Researcher: The target is EV385_6231, a UPF0303 protein from Actinomycetes. Its site spans helices and neighbouring loops, mixing leucines with charged side chains.

Target sequence: MSDDDAELLRRLREQEERLIFTRFDHTDAWRLGCRLVDLATQRRLPVAVDIRHGTQQVFHAALPGSSADNDAWIARKSRVVFRFGESSYLVGRRLAAKGATLAAYGVDPAQFAAHGGAFPVRVRDVGVVGVVTASGLPQADDHALVVEAIEAHLAS

Starting nanobody: QLQLVESGGGLVQAGGSMRLSCAASGSIFFGYMGWHRQAPGKQRELVAAIFFSWTNYDDSVKGRFTISRDNTKNTVYLQMNSLKVEDTAVYYCARYNTVSLDWGYWGQGTQVTVSS

Predicted structure:
């Protein structure tokens, strides 16, 4: 594992330990979704964004330049978060550092994608209750967009 | 407080090349970074921006300018090739502020002058 890979993993773990919600209801999801759309629109990003609370889709927006393929990626990325309790970027980078794939965990690779862009909504003393996902950019950029929106939401 | 310091500007002949650097006083990891420019008598305009690896360019510089970053040095670069007199401006490094939803952090700028 390279020094760059080790540093990325360290930053991703710190990020997931720090970005903890105190609550997450439909109003929170709406506000966060609107922030995601604002950021993506200002930067003209060709993304689809999605927020899940449990099995309920509580926000979805498909911006210009996105397609139905992005919706499929959103579903596959979000399943990783619900299965592993970690962002799809962290899971993917940890597997790559070990030379492993999702197949080692008995999951269908057609239904799961350990690719950056999905981030857990973890509520203090509860656990993971939802997922915030973006699809349409290179995976590190999809991840960074979602994290940016969450950081701004929690600071507000 | 994050500080951004530009360097690498100066005088260059049309058709030439120049590389600008922007050193940040803190981590730019996951930061949305940009180069803006302001020509005399004109409004400041975004020239190029970089997220983690995603880049965006003003149409007037596409194919000639390349933005890049080095996270270990906390530095953003603008490689400017095939320079034109119209590229003459003060170039500013900036970081996007996700709380205020605008370019909230600016360097003091570096002058680029392209002579014929």
């Amino acid at each position: 594992m390279s020094d760059d890979d080790a540093e990325l993993l360290r930053r991703l773990r710190e990020q997931e330990e720090r970005l903890i919600f105190t609550r997450f209801d439909h109003t929170d999801a709406w506000r966060l979704g609107c922030r995601l759309v604002d950021l993506a629109t200002q930067r003209r990003l060709p993304v689809a964004v999605d927020i899940r609370h449990g099995t309920q889709q509580v926000f979805h927006a498909a911006l210009p330049g996105s397609s139905a393929d992005n919706d499929a990626w959103i579903a596959r990325k979000s399943r990783v978060v619900f299965r592993f309790g970690e962002s799809s970027y962290l899971v993917g980078r940890r597997l790559a550092a070990k030379g492993a794939t999702l197949a080692a965990y008995g999951v269908d690779p057609a239904q799961f994608a350990a690719h950056g862009g999905a981030f857990p909504v973890r509520v203090r003393d509860v656990g993971v209750v939802g997922v915030v996902t973006a699809s349409g950019l290179p995976q590190a950029d999809d991840h960074a967009l979602v994290v940016e929106a969450i950081e701004a939401h929690l600071a507000s | 407080q994050l500080q951004l310091v530009e360097s690498g500007g100066g005088l260059v002949q049309a058709g030439g090349s120049m590389r600008l650097s922007c050193a940040a006083s803190g981590s730019i990891f996951f930061g949305y970074m940009g180069w803006h420019r302001q020509a005399p008598g004109k409004q400041r305009e975004l020239v190029a921006a970089i997220f983690f690896s995603w880049t965006n360019y003003d149409d007037s510089v596409k194919g000639r300018f390349t933005i890049s970053r080095d996270n270990t040095k906390n530095t953003v670069y603008l490689q400017m090739n095939s320079l034109k007199v119209e590229d003459t401006a003060v170039y500013y490094c900036a970081r996007y502020n996700t709380v205020s939803l605008d370019w909230g952090y600016w360097g003091q700028g570096t002058q680029v002058t392209v002579s014929s």

Modeller: The structures come from models, and every binding effect is computed from them rather than measured. Numbering runs sequentially along each chain, without an antibody scheme. Each step alters the parent, the best design so far.

Researcher: What does T98S in the binder's CDR3 do?

Modeller: Computed binding goes up, so it is kept. Thr98 rests against target Glu148. Serine keeps that contact, reaches target Leu39 and makes a backbone hydrogen bond with Arg35, although binder Phe51 leaves Glu148. Losing a methyl group may let the loop settle closer.

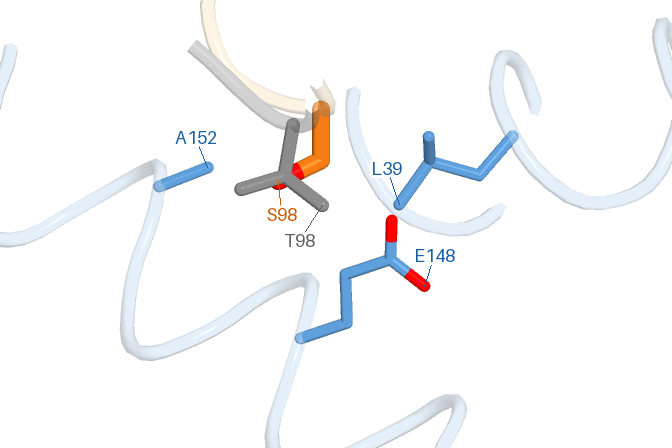
T98S is shown with the old side chain gray, the new one orange, and target Leu39, Glu148 and Ala152 blue. In every panel, a dashed line is a polar contact in that particular model; only those that persist from model to model count as bonds in the text.

Researcher: And Y32S, in CDR1?

Modeller: Predicted binding is weaker, and the parent stands. Tyrosine's packing against target Arg43 becomes a hydrogen bond. Contacts appear elsewhere, but binder Tyr96 stops packing against Arg43, as does binder Trp54 against target Asp141. The lost packing may outweigh the gains.

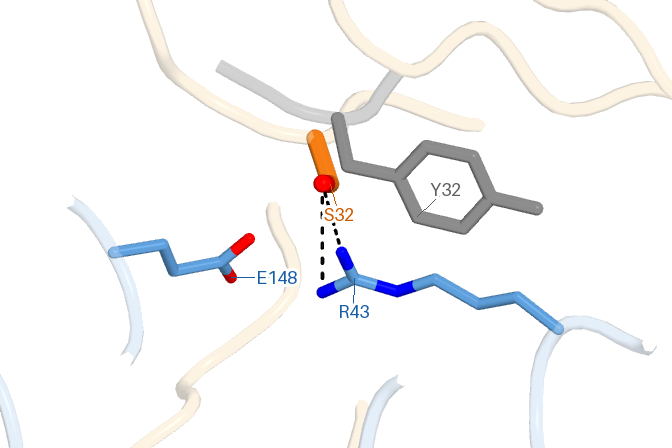
Y32S is shown with target Arg43 and Glu148.

Researcher: What about S98Y with L101Y, both in CDR3?

Modeller: The pair is predicted to be severely damaging. In the parent, these positions lie against target Leu39 and form backbone hydrogen bonds with Arg35 and Gln42. The variant cannot be placed reliably, perhaps because two rings crowd that helix.

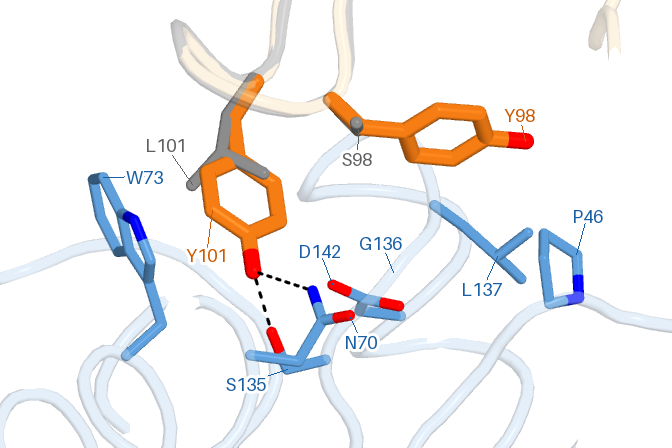
S98Y and L101Y are shown with target Pro46, Trp73 and Leu137, the old binder overlaid on the new pose.

Researcher: In CDR2, how do S53K and W54Y fare?

Modeller: Computed binding goes down sharply. Binder Ser53 hydrogen-bonds to target Asp141, while binder Trp54 covers target Leu45, Pro46, Leu137 and Pro138. A smaller ring may cover this nonpolar patch poorly, but the new arrangement is uncertain and either replacement could be responsible.

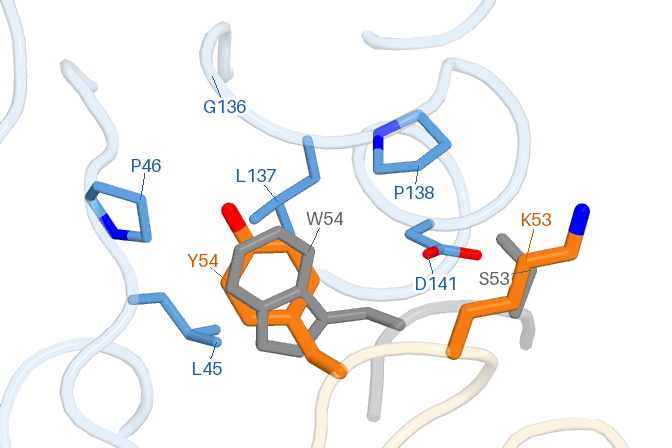
S53K and W54Y appear with target Leu45, Pro46, Leu137 and Asp141.

Researcher: And S53T with Y96L in CDR3?

Modeller: The predicted effect is strongly negative, with no dependable binding geometry. Binder Tyr96 lies against target Gln42 and Arg43, hydrogen-bonding to the former. Leucine lacks its ring and hydroxyl, while threonine adds a branch near target Asp141. Either might matter.

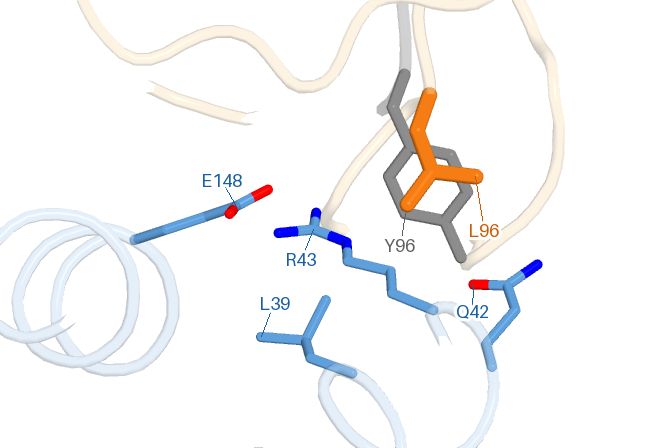
Y96L is shown with target Leu39, Gln42 and Arg43.

Researcher: What happens with Y32T and, in CDR2, F51Y?

Modeller: Predicted binding is much weaker, and the binder's placement is unclear. Threonine removes the ring beside target Arg43. Tyrosine adds a hydroxyl where Phe51 meets target Asp141, Ala144 and Leu145, and burying it might be costly. The parent still carries only T98S.

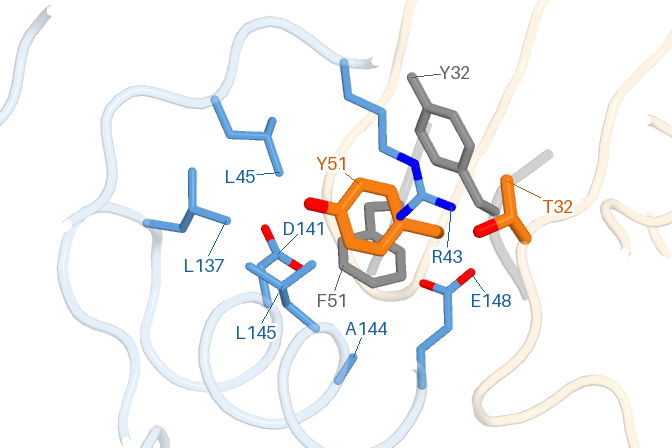
Y32T and F51Y appear with target Arg43, Asp141, Ala144 and Leu145.

Researcher: What about F30T in CDR1?

Modeller: Computed binding goes down. Phe30 sits against target Gln15, His143 and Ala144, whereas threonine holds no lasting contact, probably for lack of reach. Binder Phe52 gains contact with Ala144 but loses its backbone hydrogen bond to target Asp141.

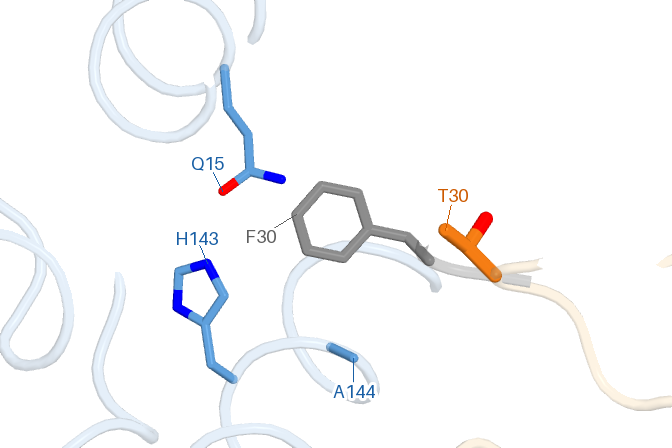
F30T is shown with target Gln15, His143 and Ala144.

Researcher: And Y32S together with F51W?

Modeller: Predicted binding is stronger, and both enter the parent. Trp51 retains phenylalanine's contacts and extends to target Arg43, Leu45 and Leu137. Ser32 trades ring packing for hydrogen bonds to target Gln42 and Arg43. Binder Asn56 now meets target Arg44, while binder Phe29 and Phe30 withdraw from the target's N-terminal stretch. Since Y32S alone is unfavorable, tryptophan appears to drive the gain, possibly using room that serine frees.

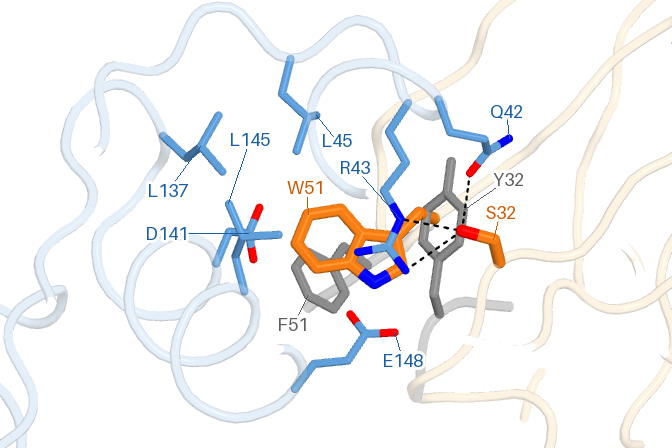
Y32S and F51W appear with target Gln42, Arg43, Leu45 and Leu137.

Researcher: How does the step with W54F and N56K in CDR2 turn out?

Modeller: It is predicted to be highly damaging, leaving no trustworthy complex. Phenylalanine lacks the ring NH that lets Trp54 hydrogen-bond to target Asp141. Lysine puts a positive charge where Asn56 touches target Arg44, so repulsion may contribute too.

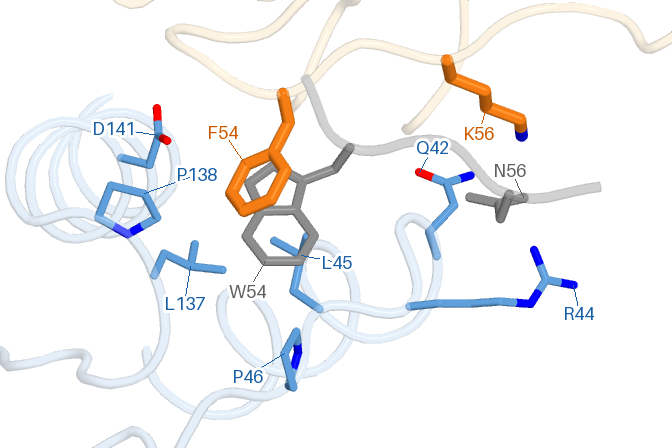
W54F and N56K appear with target Arg44, Pro46 and Asp141.

Researcher: Back in CDR3, what of Y96T and L101V?

Modeller: Computed binding goes far down. Tyr96 contacts target Leu39 and Gln42, and Leu101 contacts target Asp38 and Leu39. Shorter, beta-branched side chains may fail to reach this helix, though their positions are unresolved.

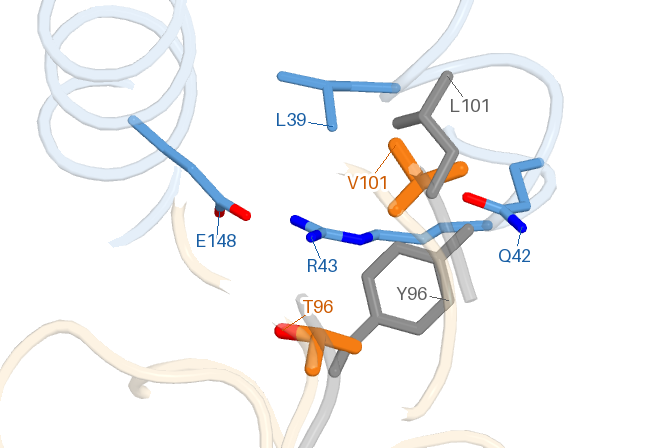
Y96T and L101V are shown with target Leu39, Gln42 and Arg43, the old binder overlaid on the new pose.

Researcher: And W51N alone?

Modeller: The predicted effect is large and negative. Trp51 spans target Leu45, Leu137 and Leu145, whereas the asparagine variant finds no convincing fit. A small polar amide presumably cannot replace that broad hydrophobic surface.

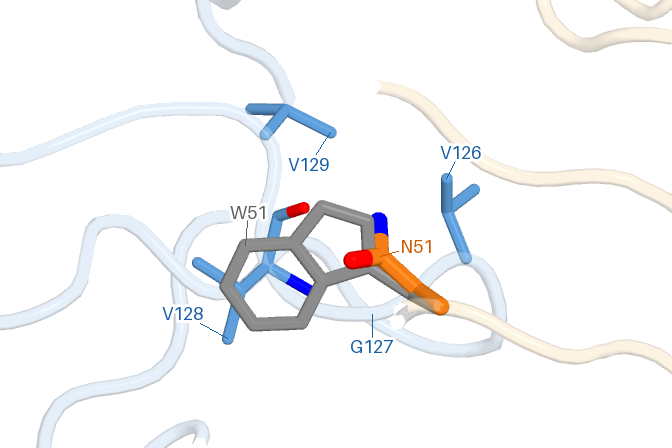
W51N is shown with target Val126, Val128 and Val129, the old binder overlaid on the new pose.

Researcher: What about W54F with L101N?

Modeller: Predicted binding is far weaker, with no reliable orientation. The pair gives up Trp54's hydrogen-bond donor for target Asp141 and puts a polar group where Leu101 meets target Leu39. Their effects cannot be separated.

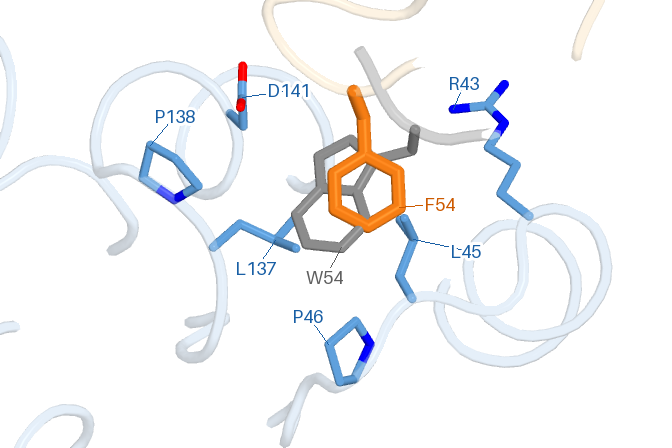
W54F is shown with target Leu45, Pro46, Pro138 and Asp141.

Researcher: How does W51K do?

Modeller: Computed binding goes down steeply, and the docking is uncertain. Lysine is long but narrow and charged. As with asparagine, the likely problem is losing the ring that covers the target's leucines.

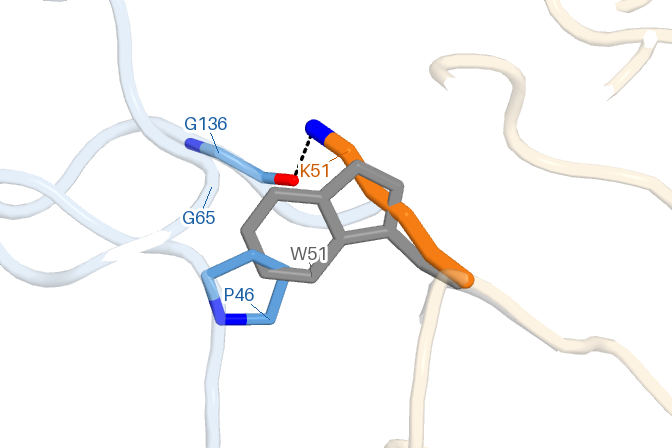
W51K is shown with target Pro46, Gly65 and Gly136, the old binder overlaid on the new pose.

Researcher: And F30T with G31S, in CDR1?

Modeller: This pair is predicted to be advantageous and joins the parent. Binder position 30 only grazes target Glu148 before and after, and position 31 has no persistent contact either way, so contacts do not explain the gain. Phe30 has already left its earlier partners, which may be why it is now dispensable.

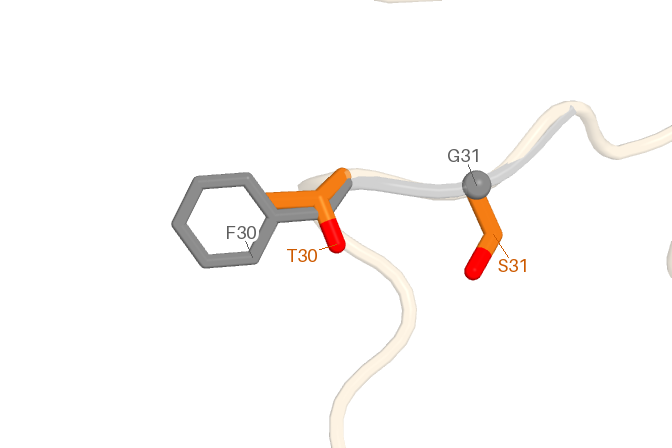
F30T and G31S are shown, with no target residue near enough to draw.

Researcher: What does S53N do?

Modeller: It is predicted to be tolerated, with essentially no change, and the parent keeps serine. Ser53 now only brushes target Asp141, and asparagine makes no stable contact, so there seems little to lose.

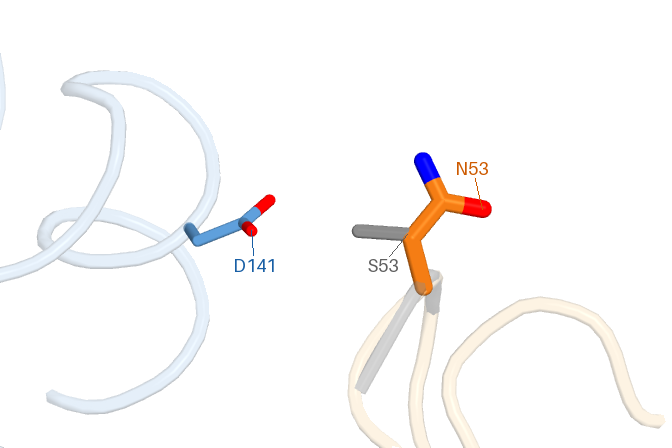
S53N is shown with target Asp141.

Researcher: And W54K with L101F?

Modeller: The predicted effect is heavily negative, and no clear binding mode emerges. Lysine brings charge where Trp54 covers the target's leucines and prolines, while phenylalanine adds bulk where Leu101 meets target Asp38 and Leu39. Either could disrupt the fit.

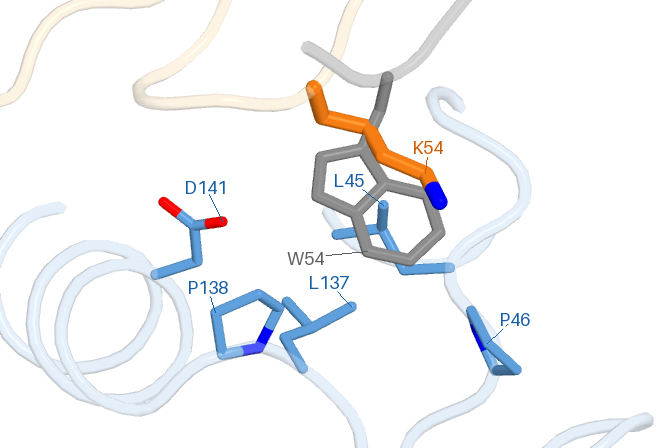
W54K is shown with target Leu45, Pro46, Leu137 and Pro138.

Researcher: What about S32D with F52V?

Modeller: Predicted binding is much weaker. Asp32 forms a salt bridge with target Arg43, but loses serine's hydrogen bond to target Gln42 and sits near the similarly charged Glu148. Binder position 52 loses its ring and shifts from target Ala144 to Asp141. Repulsion or poorer packing may outweigh the salt bridge.

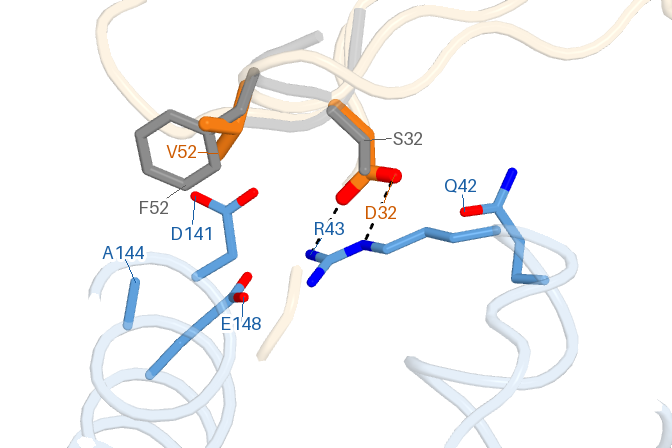
S32D and F52V appear with target Gln42, Arg43, Asp141, Ala144 and Glu148.

Researcher: Which design comes out best overall?

Modeller: The one carrying F30T, G31S, Y32S, F51W and T98S. Its predicted binding is far stronger than the starting design's, and its interface is modelled with confidence.

Final sequence: QLQLVESGGGLVQAGGSMRLSCAASGSIFTSSMGWHRQAPGKQRELVAAIWFSWTNYDDSVKGRFTISRDNTKNTVYLQMNSLKVEDTAVYYCARYNSVSLDWGYWGQGTQVTVSS

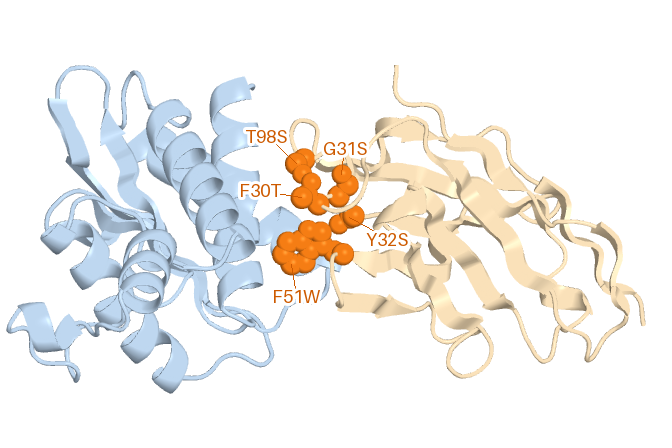
The final complex has the target in pale blue, the binder in pale orange and the changed side chains as orange spheres.

Researcher: So what does this target want from a binder?

Modeller: The predictions favor tryptophans at binder positions 51 and 54, covering the nonpolar patch around target Leu45 and Leu137, with a hydrogen bond to Asp141. Binder Phe52 adds packing against target Ala144. Alongside Trp51, a small neutral serine at 32 suits target Gln42 and Arg43. In CDR3, they favor Tyr96 and Leu101 against target Leu39, and a compact Ser98 bonding to target Arg35 and Glu148.

The clearest thing to avoid is a polar or charged replacement for Trp51. Paired replacements also argue, less directly, against shrinking Trp54 or Tyr96, crowding CDR3 with rings, or placing like charges beside target Arg44 and Glu148.